The binder covers a mixed patch of helix, strand and loop on an HTH arsR-type domain-containing protein from Candidatus Lokiarchaeota archaeon, a surface where hydrophobic side chains lie among charged ones. The binder is a nanobody (VHH) of 116 residues, numbered sequentially along the chain rather than by an antibody scheme. Every structure and every change in binding described here is computed, not measured.

Target sequence: MADVPDDYDKFKIIFMNSMILLILNEIFKNETITVSNIGETLDIYPGTILYHLNKLKELNLVRSTKNKAGKKIFLVNIELLKIYNNFFKEPDFSKLLQGI

Starting design: QVQLQESGGGLVQPGGSLRLSCAASGDISSFFTMGWYRQSPGKQRELVATITTGDIRVHVYSVKGRFTISRENAKNAWYLQMNSLKPEDTGVYYCHARLGIRRESWGQGTQVTVSS

Predicted structure:
């Protein structure tokens, strides 16, 4: 498994976080959704969205980039998420990955 | 629709090296991830390594320190340098690209055999 043991506890806490699951679900619905649009959809300040996405970025689960309009978006490392899901087998997270 | 073609597989002695190449039919600079998987007889296909356009590399534990994934955007290609090969590395190696959350492409596979 790719470096999973060293980060296992960090992943466990993240994937049990319902806010992170909500944010990832919005990205999975629309892979080019902006941080501001996630905030609008969830009725959450963009700064809170960024806080959670930056935690995922520290674990290489996402990376940031900008769309053509210069707005920040995040791309998800699906393959790494699947690796960690094989350890956790958390039902809500597994449901999020269905069909992916 | 992106097509992927592997090359560089073959028969090699334990301790030897191989370099796998994956050529893509399109511009890889916009891909989400590029990767290599392998399938040994009687086992499920498993991830070996991934690389993002931001050059974040992930290698599974069994190959860490021995295999290195890399990419060349100008050639629309990515590579797997495999050193210190073991019989356990024997299998069919597939290149893989994720183009979007639900869009992916696979190569046909190339055989790697590590045997005395």
């Amino acid at each position: 498994m790719a470096d999973v043991p060293d980060d296992y506890d960090k992943f466990k806490i993240i994937f049990m976080n319902s806010m992170i699951l909500l944010i990832l679900n919005e990205i999975f619905k629309n892979e080019t959704i902006t941080v501001s649009n996630i905030g609008e959809t969830l009725d959450i300040y963009p700064g809170t969205i960024l806080y959670h996405l930056n935690k995922l970025k520290e674990l290489n689960l996402v990376r940031s980039t900008k769309n053509k309009a210069g707005k920040k978006i995040f791309l998800v490392n699906i393959e790494l998420l699947k690796i960690y899901n094989n350890f956790f087998k958390e039902p809500d997270f597994s449901k999020l990955l269905q069909g992916i | 629709q992106v097509q992927l073609q592997e090359s560089g597989g073959g028969l090699v002695q334990p301790g030897g090296s191989l370099r796998l190449s994956c050529a893509a039919s399109g511009d890889i600079s916009s891909f989400f991830t590029m990767g290599w998987y392998r399938q040994s007889p009687g086992k499920q296909r498993e991830l070996v390594a991934t690389i993002t356009t931001g050059d974040i590399r992930v290698h599974v534990y069994s190959v860490k320190g021995r295999f290195t994934i890399s990419r060349e955007n100008a050639k629309n290609a990515w590579y797997l340098q495999m050193n210190s090969l073991k019989p356990e590395d024997t299998g069919v190696y597939y290149c893989h690209a994720r183009l979007g959350i639900r869009r992916e492409s696979w190569g046909q596979g190339t055989q790697v055999t590590v045997s005395s």

Each mutant is built on, and compared with, the best design so far, called the parent sequence. Substituted residues always belong to the binder.

## Mutant 1

The mutant with methionine in place of Phe32, lysine in place of Thr33, tyrosine in place of Ile56 and valine in place of Ile101 shows a large loss of predicted affinity. It has no reliable pose. In the parent sequence, Phe32 rests on the target's Glu31 and Leu75, Thr33 hydrogen-bonds to Glu79, Ile56 lies against Asn60, and Ile101 meets Phe28, Glu31, Ile78 and Ile100. All three CDRs change together, so no one substitution can be blamed.

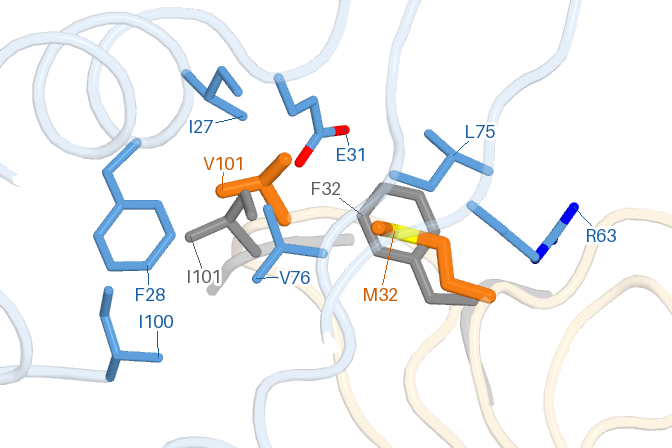
Val101 and Met32 laid onto the parent pose near the target's Phe28, Glu31 and Leu75, with old side chains gray, new ones orange and target residues blue. The close-ups each come from a single predicted structure, whose polar contacts are dashed; the description keeps to bonds found in a majority of the models.

## Mutant 2

The binder bearing histidine in place of Ile56 outperforms the parent sequence in predicted binding. This CDR2 residue still lies against the target's Asn60 and now also hydrogen-bonds to it, while the binder's His96 loses its packing on Glu79. A polar ring can pair with an amide as isoleucine cannot, which plausibly explains the gain. This mutant becomes the parent sequence.

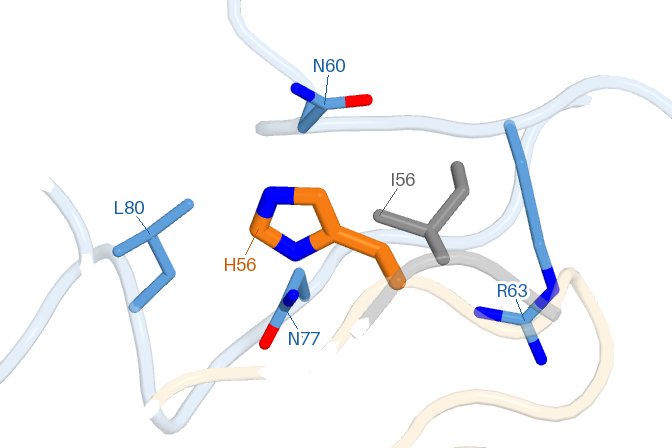
Histidine in place of Ile56, with the target's Asn60, Arg63, Asn77 and Leu80.

## Mutant 3

With lysine in place of Thr52, valine in place of Arg98, lysine in place of Gly100 and tyrosine in place of Arg102, the binder is predicted to hold the target far less firmly. No dependable pose emerges. Thr52 and Gly100 only graze the target, but Arg98 forms a salt bridge with its Glu79, and Arg102 hydrogen-bonds to its Phe28 backbone. Removing these CDR3 arginines is a likely cause, though neither is isolated here.

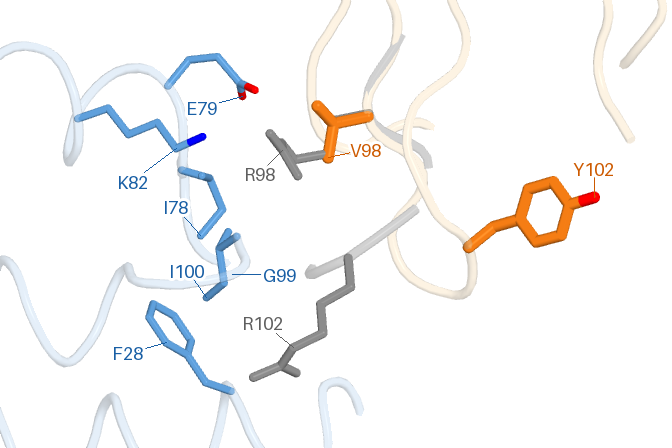
Tyr102 and Val98 laid onto the parent pose, near the target's Phe28, Ile78 and Glu79.

## Mutant 4

Computationally, the binder carrying phenylalanine in place of Arg103 binds less well than the parent sequence. The CDR3 arginine forms a salt bridge with the target's Glu31, whereas the phenylalanine finds no lasting contact. The binder's Thr50 also comes off Glu79. An uncharged ring cannot replace the ion pair, which probably matters in this parent sequence.

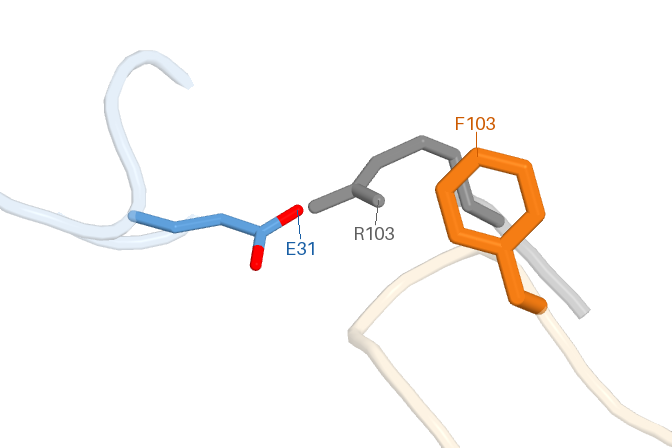
Phenylalanine in place of Arg103, with the target's Glu31.

## Mutant 5

With asparagine in place of Arg98, predicted affinity falls steeply. The complex cannot be modelled with confidence. Arg98 lies along the target's Ile78 and Glu79 and pairs with the Glu79 carboxylate, despite the like charge of Lys82 nearby. Short, neutral asparagine presumably supplies neither the reach nor the charge.

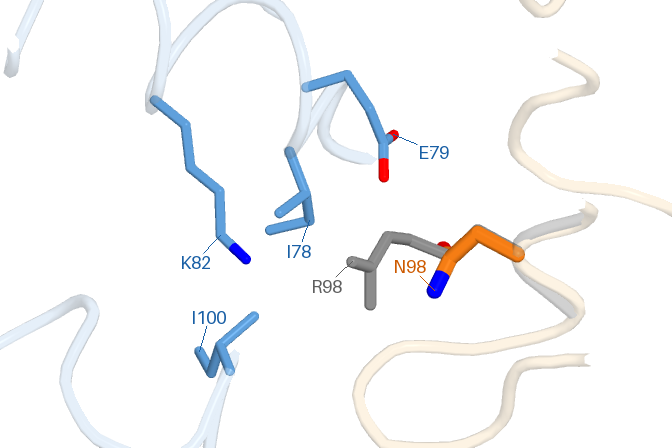
Asparagine in place of Arg98, laid onto the parent pose beside the target's Ile78, Glu79 and Lys82.

## Mutant 6

Serine in place of Gly54, glycine in place of His59, phenylalanine in place of His96 and tryptophan in place of Arg102 together give a large loss of predicted affinity. Position 54 still only brushes the target's Arg63, and position 59 stays out of contact. Phe96 packs against Glu79, and Trp102 keeps the arginine's contacts with the target's Phe28 backbone and Ile100. The binder's Glu104 even moves away from the like-charged Glu79. These contacts do not explain the loss.

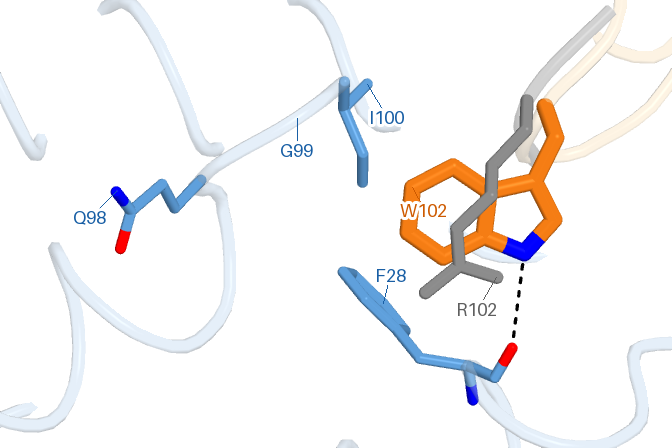
Tryptophan in place of Arg102, with the target's Phe28, Gln98, Gly99 and Ile100.

## Mutant 7

The binder bearing isoleucine in place of Thr52 underperforms the parent sequence in the prediction. The larger CDR2 side chain presses on the target's Arg63 and Asn77, which threonine only skims, and the pose shifts. The binder's Tyr37 and Leu47 gain contact with Glu79, Thr50 loses it, and Glu46 comes near the target's similarly charged Asp3. Hydrophobic bulk against these polar residues seems to displace the binder.

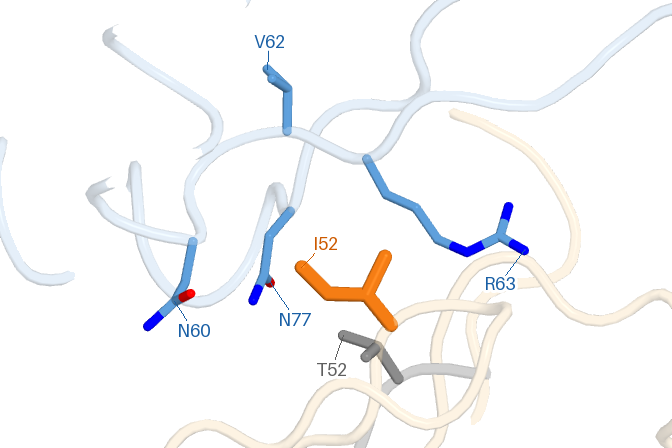
Isoleucine in place of Thr52, with the target's Asn60, Val62, Arg63 and Asn77.

## Mutant 8

With proline in place of Arg57, alanine in place of Val58, isoleucine in place of Gly100 and phenylalanine in place of Arg103, the binder is predicted to hold the target more firmly. Position 57 has no steady contact before or after, and position 58 still only grazes the target's Leu80 and Ile83. The binder's new Ile100 packs against Glu31 and Leu75, where glycine offers no side chain, and its Phe32 gains Val62, Arg63 and Val76.

Phe103 again gives up the salt bridge to the target's Glu31. This time the binder's Arg102 leaves the target's Phe28 and Ile100 and pairs with Glu31, which may offset a substitution that is costly alone. The added packing is a plausible source of the gain, but no substitution can take sole credit. All four carry forward into the new parent sequence.

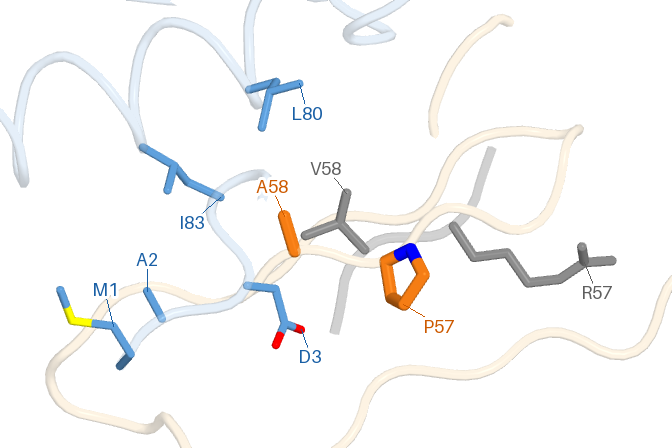
Alanine in place of Val58 and proline in place of Arg57, with the target's Asp3, Leu80 and Ile83.

## Mutant 9

Computationally, the binder carrying leucine in place of Phe31, asparagine in place of Thr33, histidine in place of Pro57 and tyrosine in place of Arg102 binds far less well than the parent sequence. Its placement is uncertain. Phe31 and Pro57 contribute little direct contact, so suspicion falls on Thr33, which hydrogen-bonds to the target's Glu79, and on Arg102, whose salt bridge to Glu31 tyrosine cannot make.

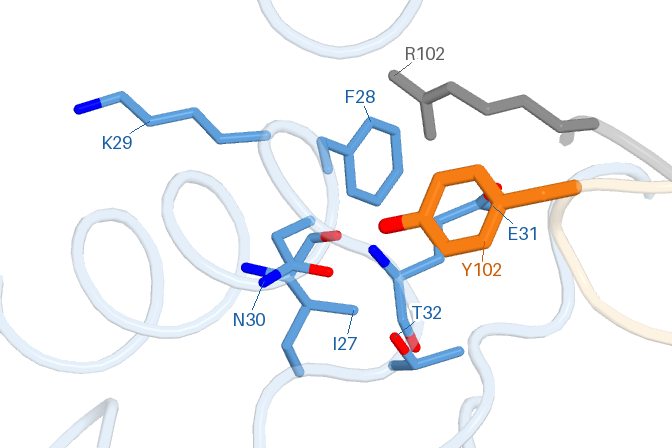
Tyrosine in place of Arg102, laid onto the parent pose near the target's Phe28 and Glu31.

## Mutant 10

With arginine in place of Ser30, predicted affinity holds about steady. Neither side chain makes lasting contact from this CDR1 position, so the added charge apparently has no partner. The binder's Ile100 loses its contact with the target's Leu75 at no evident cost. The parent sequence is kept.

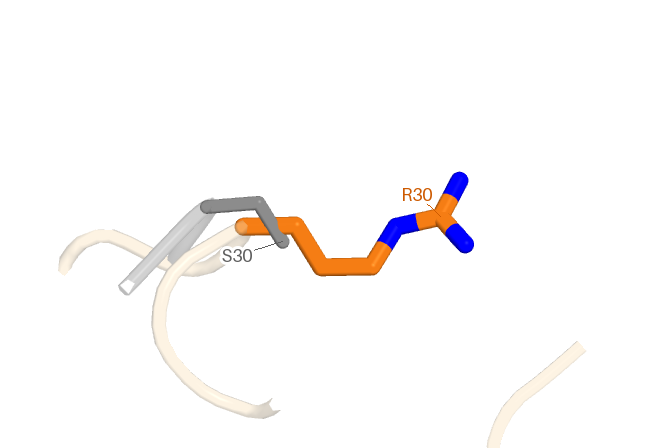
Arginine in place of Ser30, with no target residue close enough to draw.

## Mutant 11

Lysine in place of Arg98 brings a large loss of predicted affinity. As with asparagine, no trustworthy pose results, although the positive charge is retained. Charge alone therefore seems insufficient. Arginine's longer reach and flat guanidinium group may be needed to pair with the target's Glu79 while lying against Ile78.

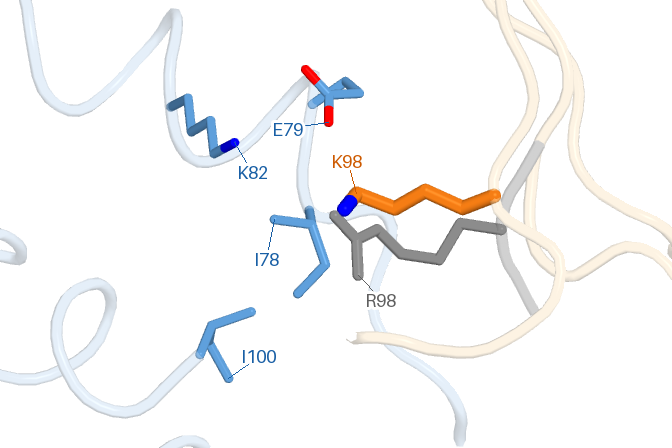
Lysine in place of Arg98, with the target's Ile78, Glu79 and Lys82.

## Mutant 12

The binder bearing glutamine in place of Ile101 falls far short of the parent sequence in predicted binding. Glutamine still touches the target's Phe28, Glu31 and Ile78, but loses the target's Ile100 and the backbone hydrogen bond to Glu31. Elsewhere, the binder's Tyr37, Thr53 and Leu99 lose contacts with Glu79, Arg63 and Leu75, respectively. A polar amide probably sits poorly in this largely hydrophobic spot and loosens the wider interface.

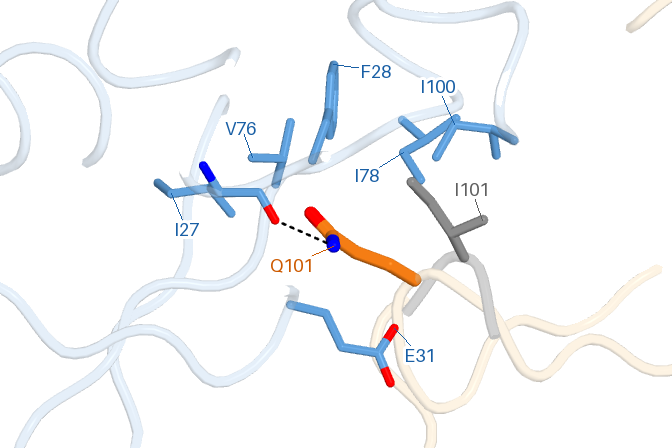
Glutamine in place of Ile101, with the target's Phe28, Glu31, Ile78 and Ile100.

## Mutant 13

With serine in place of Phe32, asparagine in place of both Thr50 and His56, and lysine in place of Arg98, the modelled binder holds the target far less firmly. No convincing pose is found. The original residues meet the target at the patch around Leu75, at Glu79, at Asn60 and again at Glu79, respectively. Lys98 alone already causes a large predicted loss, so little can be learned about the other three.

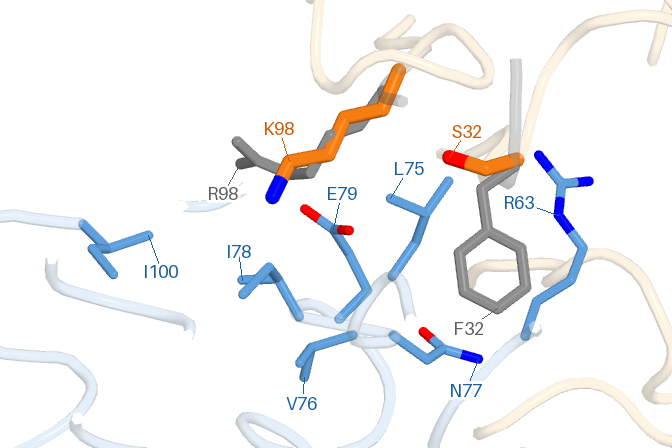
Ser32 and Lys98 laid onto the parent pose, near the target's Arg63, Leu75, Ile78 and Glu79.

## Mutant 14

Computationally, the binder carrying aspartate in place of Thr33, glycine in place of Ala58, tyrosine in place of His96 and valine in place of Ile100 compares very unfavorably with the parent sequence. Its pose is unresolved. Ala58 and His96 make only glancing contact, while the binder's Ile100 rests on the target's Glu31 and Leu75. Aspartate puts a negative charge where threonine hydrogen-bonds to Glu79, so repulsion is a reasonable suspect, though it is not tested alone.

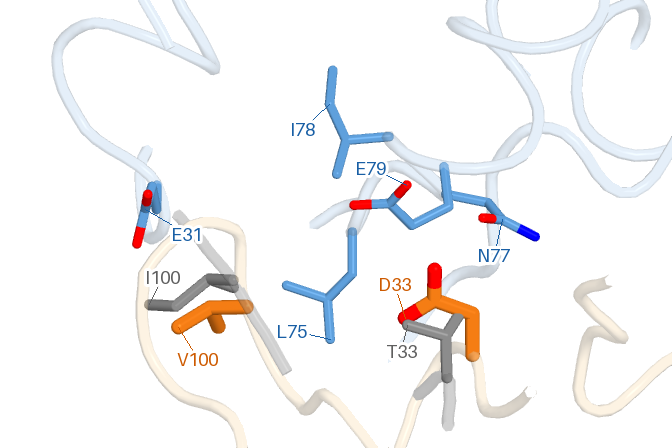
Aspartate in place of Thr33 and valine in place of Ile100, with the target's Glu31, Leu75 and Glu79.

## Mutant 15

With proline in place of Thr33, isoleucine in place of Thr50, phenylalanine in place of Leu99 and glutamate in place of Arg102, predicted affinity drops sharply. The binder cannot be placed reliably. Both threonines facing the target's Glu79 lose their hydroxyls, the residue against Leu75 grows, and the partner of Glu31 reverses its charge. Any of these could contribute.

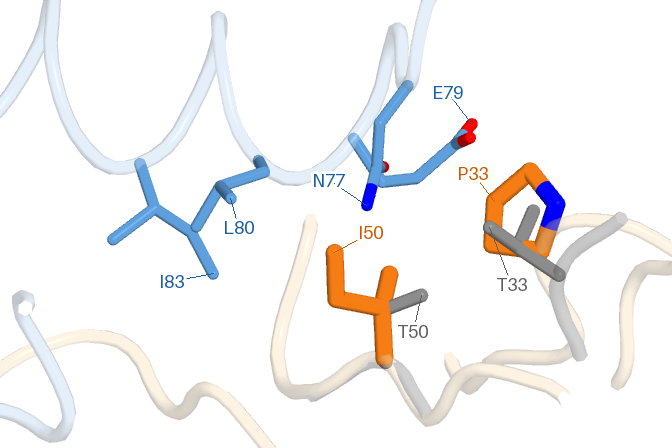
Ile50 and Pro33 laid onto the parent pose, near the target's Asn77, Glu79, Leu80 and Ile83.

## Mutant 16

Isoleucine in place of Phe32 produces a large loss of predicted affinity. No credible pose remains. In CDR1, the phenylalanine ring spans the target's Val62, Arg63, Leu75, Val76 and Asn77. Isoleucine is also hydrophobic, but is probably too small and differently shaped to cover that surface.

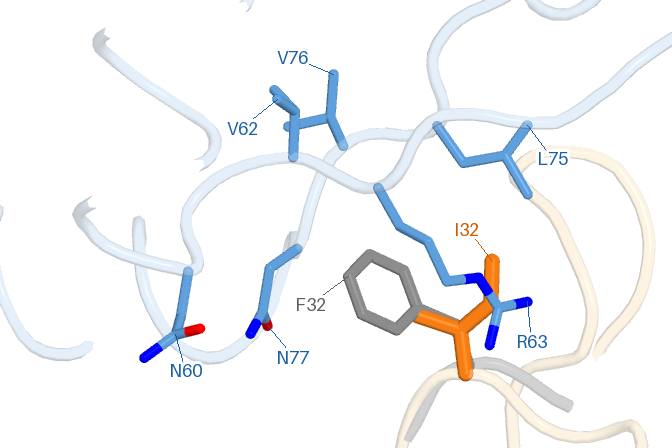
Isoleucine in place of Phe32, laid onto the parent pose among the target's Val62, Arg63, Leu75, Val76 and Asn77.

## Mutant 17

The binder bearing leucine in place of Phe32 greatly underperforms the parent sequence in the prediction. Of the ring's target partners, leucine keeps only Leu75, and the binder's Tyr37 loses its hydrogen bonds to Glu79 and Lys82. New contacts from the binder's Tyr61 to Pro5, His96 to Glu79 and Arg102 to the Phe28 backbone do not compensate. Together with the isoleucine result, this suggests that the site needs a broad, flat ring.

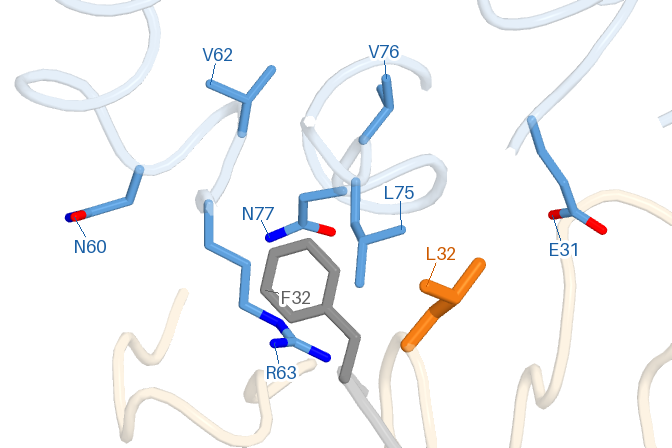
Leucine in place of Phe32, with the target's Val62, Arg63, Leu75, Val76 and Asn77.

## Mutant 18

With tyrosine in place of Phe31, lysine in place of Phe32, serine in place of Thr53 and leucine in place of Ile100, the binder is expected to hold the target far less firmly. The pose shifts. Lys32 only brushes the target's Leu75, Tyr31 and Ser53 lose touch with Arg63, and Leu100 keeps only Glu31. The binder's Tyr37, His56 and Leu99 also shed contacts. Losing the Phe32 ring could account for much of this, given the single substitutions there.

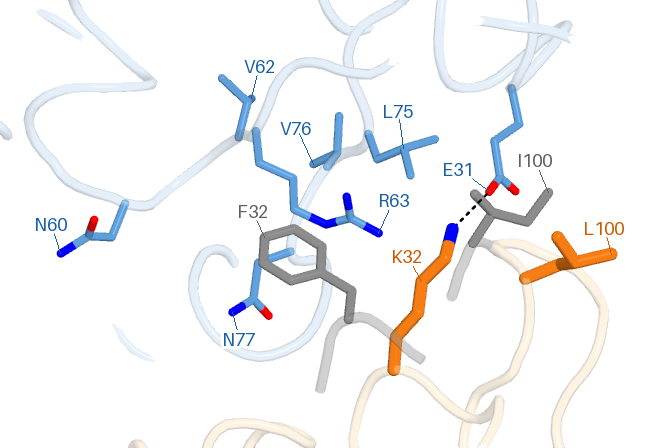
Lysine in place of Phe32 and leucine in place of Ile100, with the target's Glu31, Arg63 and Leu75.

## Mutant 19

Computationally, the binder carrying isoleucine in place of His56 binds comparably to the parent sequence. Both side chains lie against the target's Asn60, and in this parent sequence histidine no longer hydrogen-bonds to it. That may be why reversing the earlier substitution makes little difference. His56 is kept.

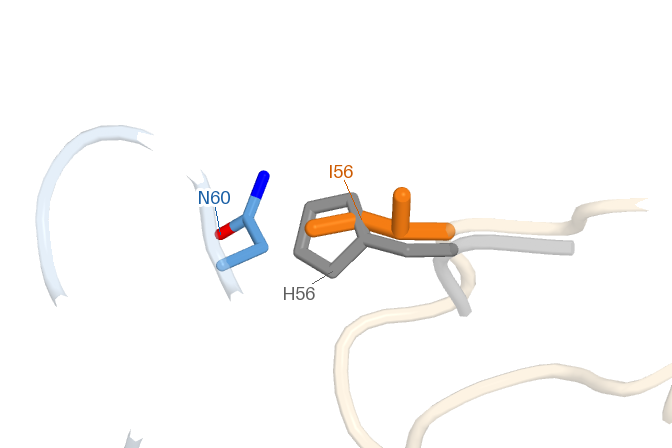
Isoleucine in place of His56, with the target's Asn60.

## What the target asks of a binder

The best design is mutant 8, which differs from the start by His56, Pro57, Ala58, Ile100 and Phe103. It is predicted to bind far better than the starting design, with moderate confidence in the modelled interface.

Final design: QVQLQESGGGLVQPGGSLRLSCAASGDISSFFTMGWYRQSPGKQRELVATITTGDHPAHVYSVKGRFTISRENAKNAWYLQMNSLKPEDTGVYYCHARLIIRFESWGQGTQVTVSS

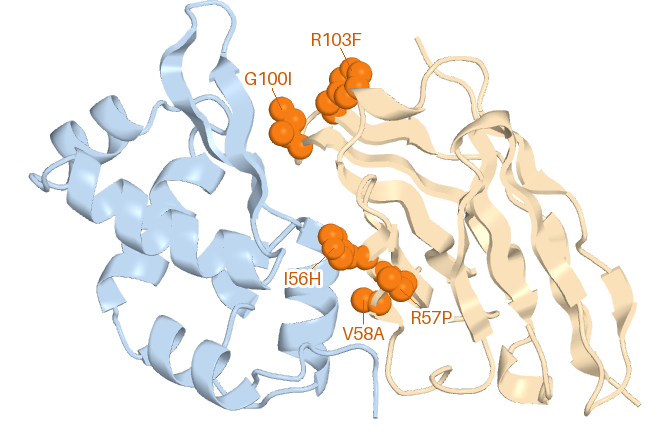
The final complex, with the target pale blue, the binder pale orange and side chains that differ from the start as orange spheres.

The predictions favor three anchors on the binder, each supported by single substitutions. Position 32 needs phenylalanine across the target's Val62, Arg63 and Leu75 to Asn77. Position 98 needs arginine against Glu79. Position 101 favors a hydrophobic side chain, here isoleucine, among the target's Phe28, Ile78 and Ile100.

The supporting contacts are less directly tested. The binder's Thr33, Tyr37 and Thr50 surround the target's Glu79, Thr53 hydrogen-bonds to Arg63, and framework residues Leu47 and Tyr61 cover Ile83 and Phe87. The models also appear to favor hydrophobic packing from binder positions 99 and 100 near Leu75, and an arginine at 102 or 103 to pair with Glu31. Position 56 accepts histidine or isoleucine in the final design, and position 30 tolerates arginine.

On these predictions, avoid smaller aliphatic residues at 32, lysine or asparagine at 98, a polar amide at 101 and hydrophobic bulk at 52, and be wary of placing acidic side chains opposite the target's Glu31 or Glu79.